Interviewer: A leucine surrounded by small alanines marks the site, a stretch of sheet on a bacterial Activator of Hsp90 ATPase homologue 1/2-like C-terminal domain-containing protein.

The target is: MSSTSTSLSTFSSDRVYPVSPAELFSAFSQADRKRRWFVEGEGWQIDEFVVDFRPGGSERSSFRFEGGASFSNDTTYLDIVPDRRIVFAYAMATEGKPFSASLATIEFVPEGEGTRLVYSEQAAYLDSDNADAQTADRKAGWAELLEALARHLDETAG

Our first baseline, an 85-residue minibinder, is: MNELRLIGYELILINGVVYVLAVKLFDDEEGEEPELGRFVNVYAYKVSDPPRLTLEVNVFVDYLPEEDEEKFVESVKKAVERFLR

The two are predicted to dock like this:
Amino acid sequence: MSSTSTSLSTFSSDRVYPVSPAELFSAFSQADRKRRWFVEGEGWQIDEFVVDFRPGGSERSSFRFEGGASFSNDTTYLDIVPDRRIVFAYAMATEGKPFSASLATIEFVPEGEGTRLVYSEQAAYLDSDNADAQTADRKAGWAELLEALARHLDETAG
Amino acid sequence: MNELRLIGYELILINGVVYVLAVKLFDDEEGEEPELGRFVNVYAYKVSDPPRLTLEVNVFVDYLPEEDEEKFVESVKKAVERFLR
């Protein structure tokens, strides 16, 4: 019997946005912008969102859906290349108990008049023997976030 | 002034504990800081809430061409795994 039950997985997603790399990057680098697309949405309540966007800086968020269990996301930024790349590690917890740890990369690749955002993640799912289901759920969650980002960019473009 | 360039990063498991390995190269190929030469910073963060830095090492390297970076990062990973075991 595996007593550790820690499972590793990877996934990637990409999406083209009709904005420059600098404009797309600013949706991550500006805390007030990131708050609007990253955590705000119908049914979601933000209990905390604090960002220190720099190499070695941290980001902390906590949130709940429709009054349910509290989730937290604690991030350390490992590498930031302006307008080009963000590398960060993050741990997620529910009711104070960590359940996953991830290493993620966001790349901003010029493509035509727009930008291809490439999201890559390596994740460890703690106390889990089946990473496939958790990977699918995490990938779907990021797909929803990337869709919200598209709506945010469309709204701010006017 | 040159920036450290991230040349490798990976989640690793060592005795059931999750770490983030990050390997950064300072490369003074343009001669801006010749007394520094070339060196590698190796970081290992024990994954927790929040992640905690467990290891930071500076390794001076005389010569590391770009085509050898992947093999170098793999050797660093093995050394870190041995150290943290």
């Amino acid at each position: 019997m595996s007593s550790t039950s820690t499972s590793l997985s990877t996934f990637s997603s990409d999406r083209v946005y009709p904005v420059s790399p600098a404009e797309l990057f600013s949706a991550f680098s500006q805390a007030d912008r990131k708050r609007r697309w990253f955590v705000e949405g119908e049914g979601w309540q933000i209990d905390e969102f604090v960002v220190d966007f720099r190499p070695g800086g941290s980001e902390r968020s906590s949130f709940r859906f429709e009054g349910g269990a509290s989730f937290s996301n604690d991030t350390t930024y490992l590498d930031i290349v302006p307008d080009r790349r963000i590398v960060f590690a993050y741990a997620m917890a529910t009711e104070g108990k960590p359940f996953s740890a991830s290493l993620a990369t966001i790349e901003f690749v010029p493509e035509g008049e727009g930008t291809r955002l490439v999201y890559s993640e390596q994740a460890a799912y703690l106390d889990s023997d089946n990473a496939d289901a958790q990977t699918a759920d995490r990938k779907a969650g990021w797909a929803e976030l990337l869709e919200a980002l598209a709506r945010h960019l469309d709204e701010t473009a006017g | 002034m040159n920036e450290l360039r991230l040349i490798g990063y990976e989640l690793i498991l060592i005795n059931g504990v999750v770490y983030v390995l990050a390997v950064k190269l300072f490369d003074d190929e343009e001669g801006e800081e010749p007394e520094l030469g070339r060196f590698v910073n190796v970081y290992a963060y024990k994954v927790s809430d929040p992640p905690r830095l467990t290891l930071e090492v500076n390794v001076f390297v005389d010569y590391l061409p770009e085509e050898d970076e992947e093999k170098f990062v793999e050797s660093v990973k093995k050394a870190v795994e041995r150290f943290l075991r």

How do they meet?

Designer: That leucine, the target's Leu103, lies against Tyr9, Leu11 and Val20 on the binder's first two strands. All structures and binding effects here are computed, and only experiments could confirm them.

Interviewer: Does the variant with L6Y and V18K gain or lose affinity?

Designer: It loses predicted affinity. Binder Leu6 originally rests on target Asp79 and Val87, and binder Val18 on target Ala124. The variant has no reliable placement, and either replacement could be responsible.

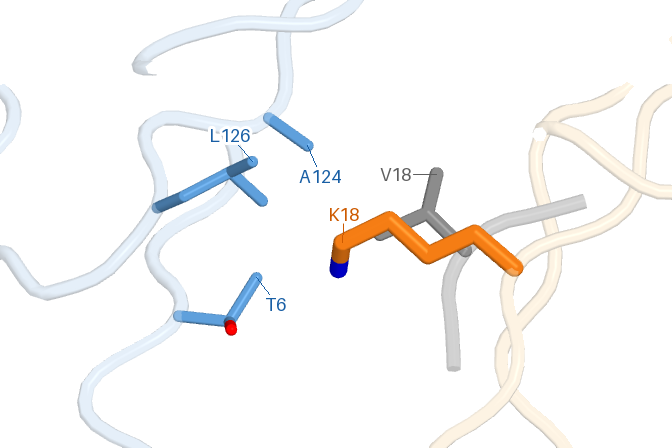
V18K is overlaid on the earlier pose, old side chain gray and new orange, with target Thr6, Ala124 and Leu126 in blue. Here and below, any dashes link polar atoms that lie close in one sampled model; only those that persist from model to model count as bonds in the text.

Interviewer: Would L13Y make it bind any differently?

Designer: Yes, more weakly, by prediction. Leu13, on the binder's first strand, only grazes target Thr6. The tyrosine variant cannot be placed confidently, and that faint contact doesn't explain why.

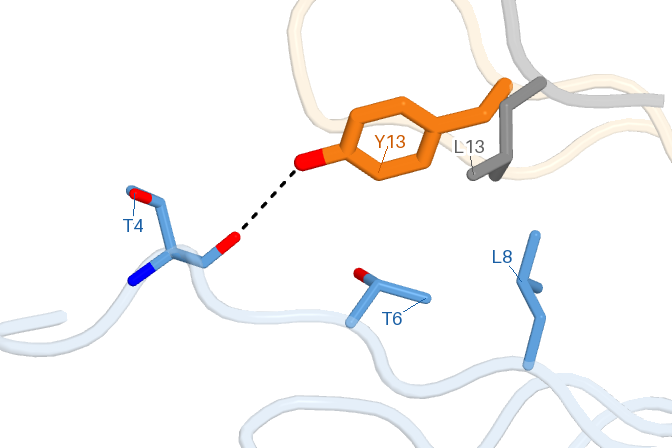
L13Y is shown with target Thr4, Thr6 and Leu8.

Interviewer: Would L11V with P51G tighten or loosen the grip?

Designer: Loosen it, as modelled, leaving the pose uncertain. Binder Leu11 sits against target Ser102, Leu103, Gln122 and Ala123, while binder Pro51 skims target Asp74 and Thr76. Valine may reach too little of that surface, or glycine may slacken the loop.

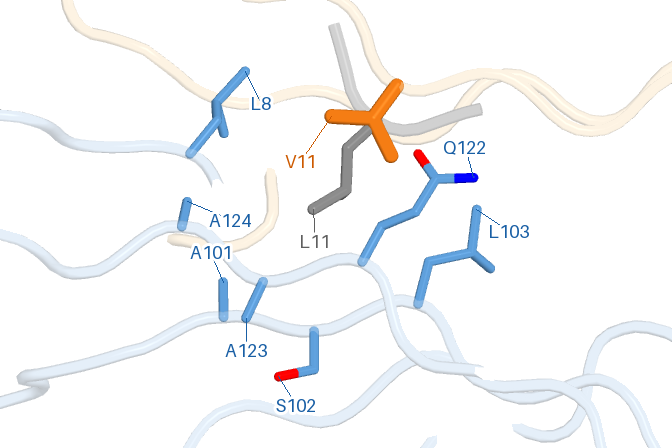
L11V is overlaid on the earlier pose, with target Ser102, Leu103 and Gln122.

Interviewer: Does E10Y strengthen binding?

Designer: Yes, predicted binding is far stronger, making this the baseline. The contacts don't readily explain it: the binder's glutamate brushes target Leu103 and Gln122, and the tyrosine only brushes Leu103. Tyrosine may suit the first strand better. Elsewhere, binder Tyr9 gains packing on target Leu78 but loses a hydrogen bond to target Thr105.

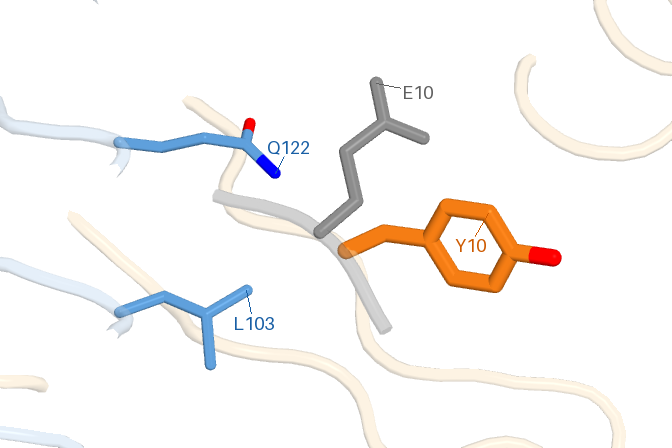
E10Y is shown with target Leu103 and Gln122.

Interviewer: Is V47L with E74D worse at binding?

Designer: Yes, it is computed to be far worse, with no dependable pose. The binder's loop residue Val47 rests on target Ala89 and Ala101, while its helical Glu74 makes no lasting contact. Leucine may fit poorly, but the replacements aren't separated.

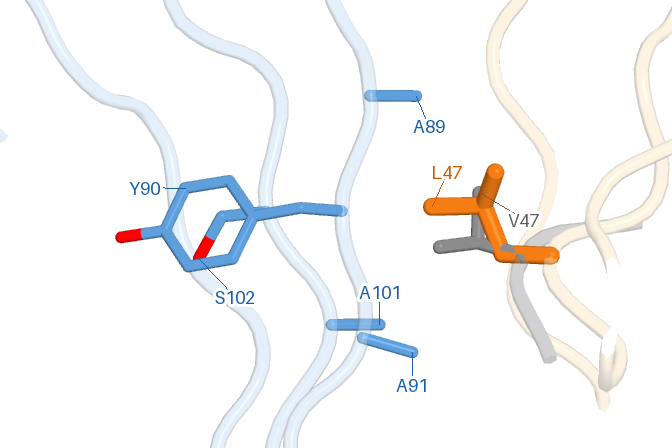
V47L is shown with target Ala89 and Ala101.

Interviewer: Does Y45T with S48W gain or lose affinity?

Designer: It loses a great deal of predicted affinity. Where binder Ser48 grazes target Ala91, tryptophan covers Ala91, Pro98, Ala101 and Leu126. But on the binder's third strand, threonine gives up Tyr45's contact with target Leu78. Added packing in one place doesn't guarantee a net gain.

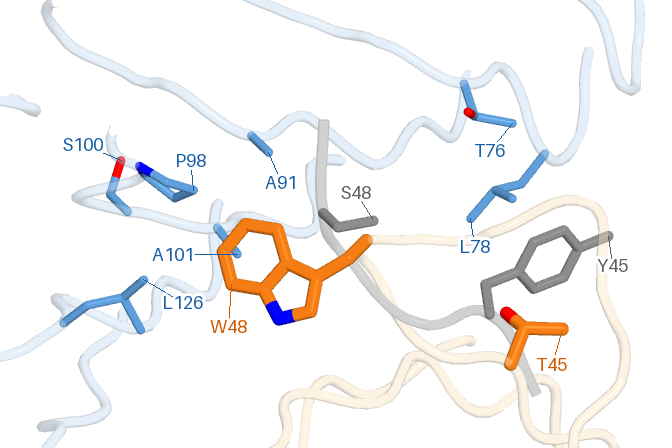
S48W and Y45T are shown with target Leu78, Ala91, Pro98 and Leu126.

Interviewer: Would D49Y with P51Y change binding?

Designer: Yes, it is expected to be much weaker, with no clear pose. Replacing binder Asp49 removes a like charge near target Asp74. However, binder Pro51 in this baseline packs against target Asp74, Thr75, Thr76, Ala89 and Tyr90, and two bulky rings may disrupt that fit.

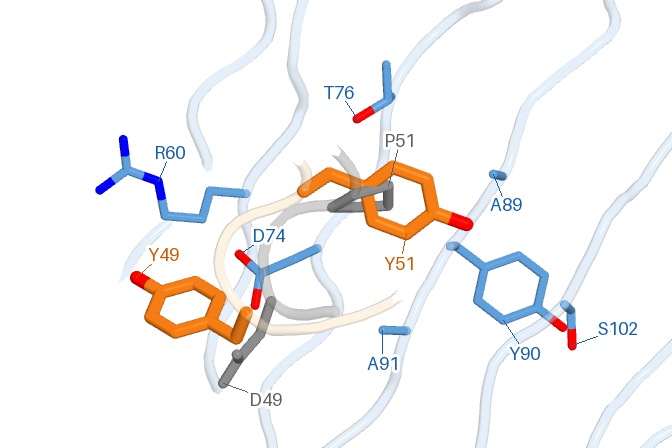
P51Y and D49Y are shown with target Asp74, Thr76 and Tyr90.

Interviewer: Would L11E with V18K tighten or loosen the grip?

Designer: Loosen it greatly, in the prediction, and the placement becomes unreliable. Binder Leu11 covers target Leu103, and binder Val18 meets target Ala101 and Ala124. Burying charged groups against those nonpolar side chains is probably costly.

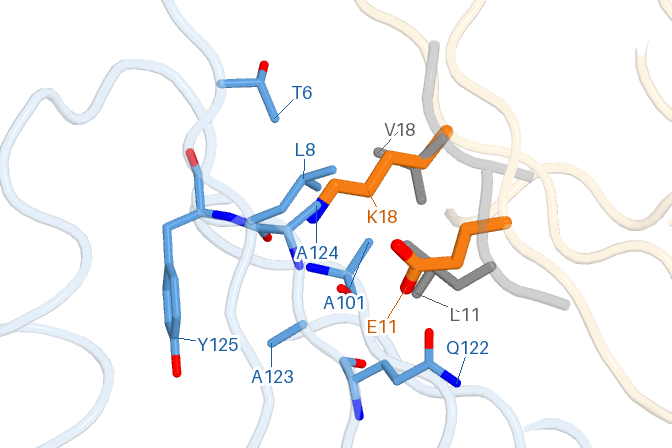
L11E and V18K are overlaid on the earlier pose, with target Ala101, Gln122 and Ala124.

Interviewer: Does G8R with V47A strengthen binding?

Designer: No, modelled binding gets weaker. Binder position 8 makes no lasting contact either way. At 47, alanine only skims target Ala101, whereas valine packs against both Ala89 and Ala101. Lost packing is a plausible cause, though the arginine may contribute.

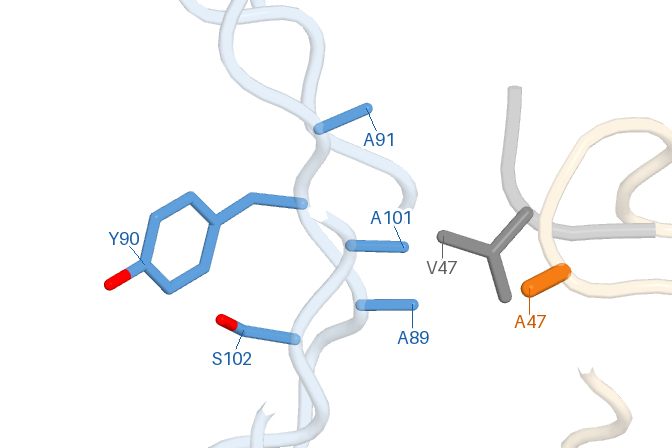
V47A is shown with target Ala89 and Ala101.

Interviewer: Is G16L with V47L worse than the baseline?

Designer: Yes, far worse by prediction, with no trustworthy pose. The binder's loop residue Gly16 only brushes target Thr6. Both variants carrying Leu47 fare badly, suggesting that leucine fits valine's place over the target's alanines poorly, but neither isolates it.

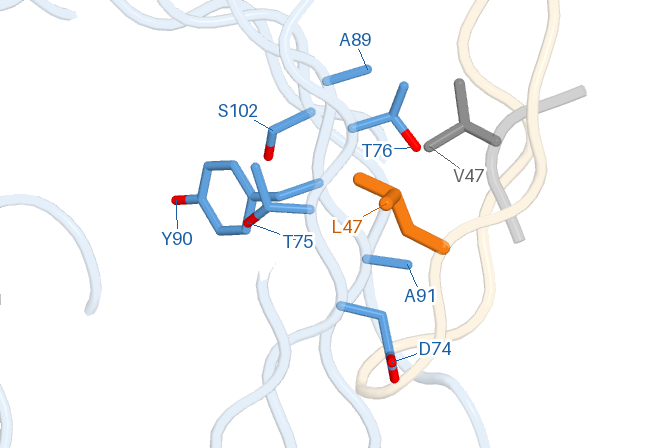
V47L is overlaid on the earlier pose, with target Ala89, Tyr90 and Ser102.

Interviewer: Does V47Y with P51I gain or lose affinity?

Designer: It gains predicted affinity and becomes the baseline. Binder Tyr47 keeps the contacts with target Ala89 and Ala101, adds Ser102, and hydrogen-bonds to the target's backbone at Tyr90 and Ser102. A flat ring with a polar tip seems to suit this patch. Binder Ile51 only grazes the target, giving up proline's packing. The gain belongs to the pair.

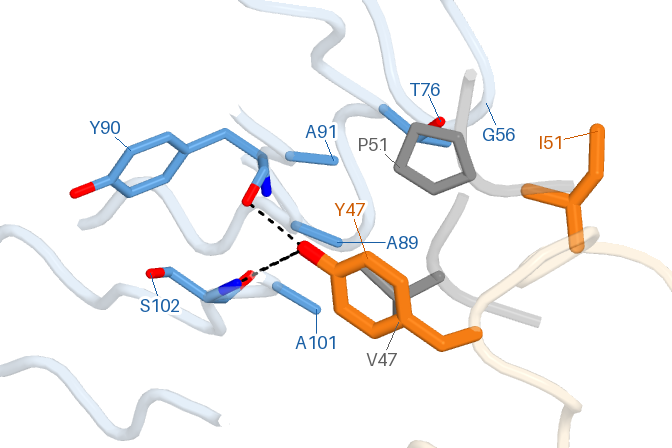
V47Y and P51I are shown with target Thr76, Ala89, Tyr90 and Ser102.

Interviewer: Would I12V with V18I make it bind any differently?

Designer: Yes, more strongly, as computed, so both join the baseline. Binder position 12 loses a faint contact with target Leu8. Binder Ile18 rests on target Ala124, as valine does. Its extra carbon may fit more snugly, but the contacts don't settle the cause.

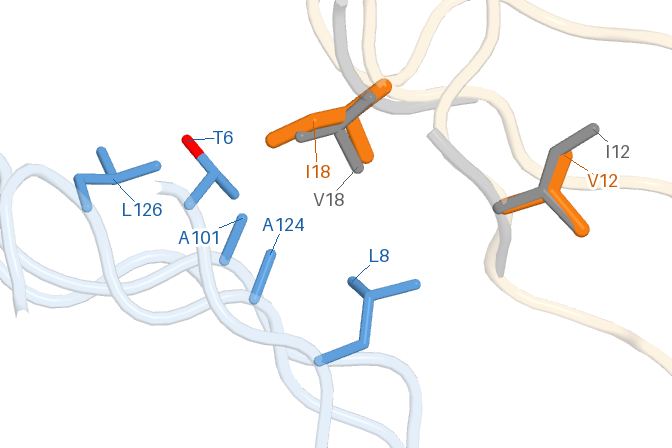
V18I and I12V are shown with target Leu8 and Ala124.

Interviewer: Would L11Y tighten or loosen the grip?

Designer: Loosen it sharply, by prediction. Binder Leu11 nestles against target Leu103, Gln122 and Ala123, with a backbone hydrogen bond to Gln122. Tyrosine yields no reliable pose, perhaps because its ring is too large for that space.

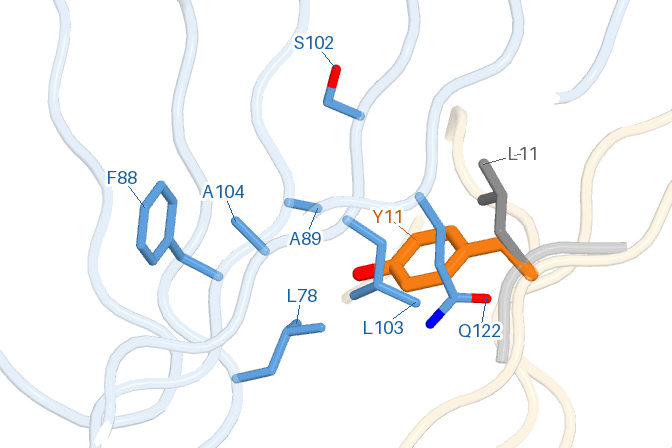
L11Y is overlaid on the earlier pose, with target Leu103 and Gln122.

Interviewer: Does L6Y with Y47A strengthen binding?

Designer: No, predicted binding weakens. Binder position 6 touches the target only lightly as either residue. Binder Ala47 merely grazes target Ala101, losing tyrosine's packing and hydrogen bonds, which seems the likelier cause.

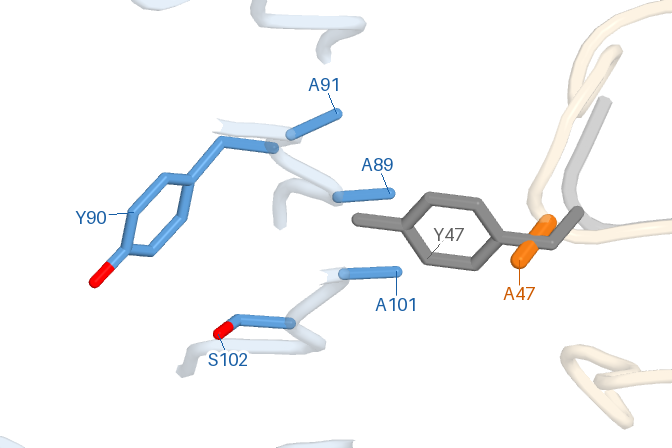
Y47A is shown with target Tyr90, Ala101 and Ser102.

Interviewer: Is Y47V with I51M worse at binding?

Designer: Yes, it is modelled as far worse. Binder Met51 packs against target Gly56 and Thr76, which isoleucine only skims. But binder Val47 keeps just the contact with target Ala101, and binder Tyr9 loses target Leu78. Since the Ala47 variant suffers less, losing tyrosine may not be the whole explanation.

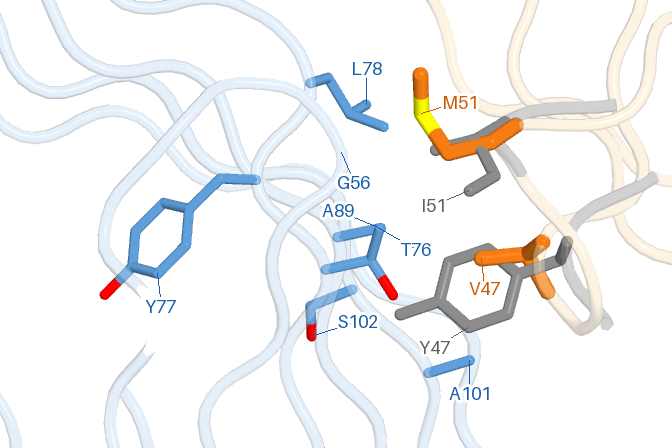
Y47V and I51M are shown with target Gly56, Thr76 and Ala101.

Interviewer: Does L11A gain or lose affinity?

Designer: It loses much predicted affinity and has no dependable placement. Alanine probably leaves a gap where the binder's leucine meets target Leu103, Gln122 and Ala123.

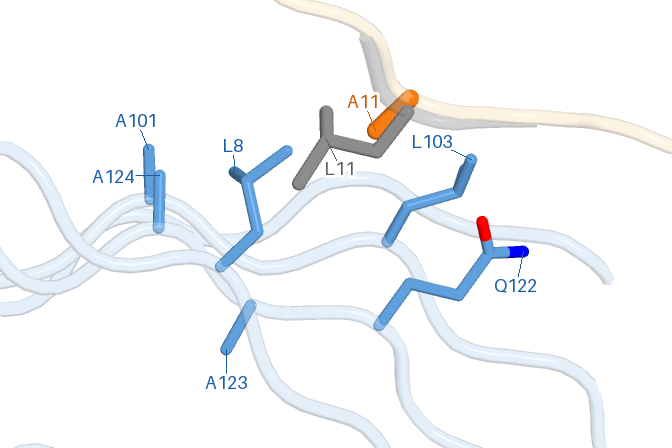
L11A is overlaid on the earlier pose, with target Leu103, Gln122 and Ala123.

Interviewer: Which design ranks best overall?

Designer: The one carrying E10Y, I12V, V18I, V47Y and P51I. It is predicted to bind far better than the start, with a confidently modelled interface.

Its sequence is: MNELRLIGYYLVLINGVIYVLAVKLFDDEEGEEPELGRFVNVYAYKYSDPIRLTLEVNVFVDYLPEEDEEKFVESVKKAVERFLR

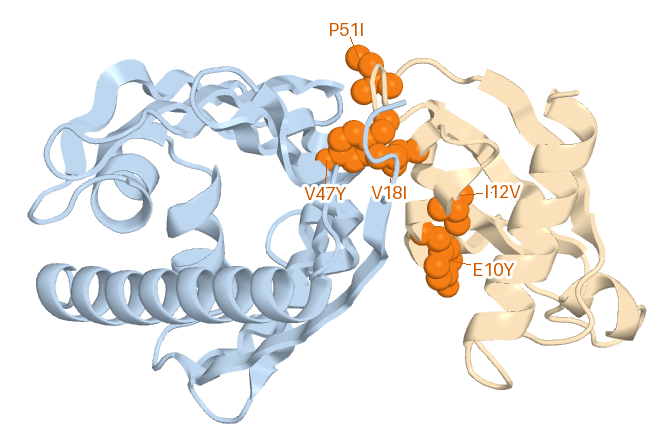
The final complex shows the target in pale blue and the binder in pale orange, with side chains that differ from the start as orange spheres.

Interviewer: What does this target want from a binder?

Designer: The predictions favor closely fitted, uncharged side chains across its sheet. Binder Tyr9, Leu11 and Val20 gather on target Leu103, with Tyr9 and Leu11 also making backbone hydrogen bonds to target Gln122. Binder Ile18 covers target Ala124, and binder Pro50 rests on target Thr76 and Leu78.

They also favor tyrosine over glutamate at binder position 10, despite little contact. Alongside Ile51, they favor Tyr47, whose ring covers the target's alanines while its hydroxyl reaches the backbone.

They most clearly disfavor shrinking binder Leu11 to alanine or enlarging it to tyrosine. Paired replacements suggest also avoiding charges at binder positions 11 and 18, and alanine or leucine at 47.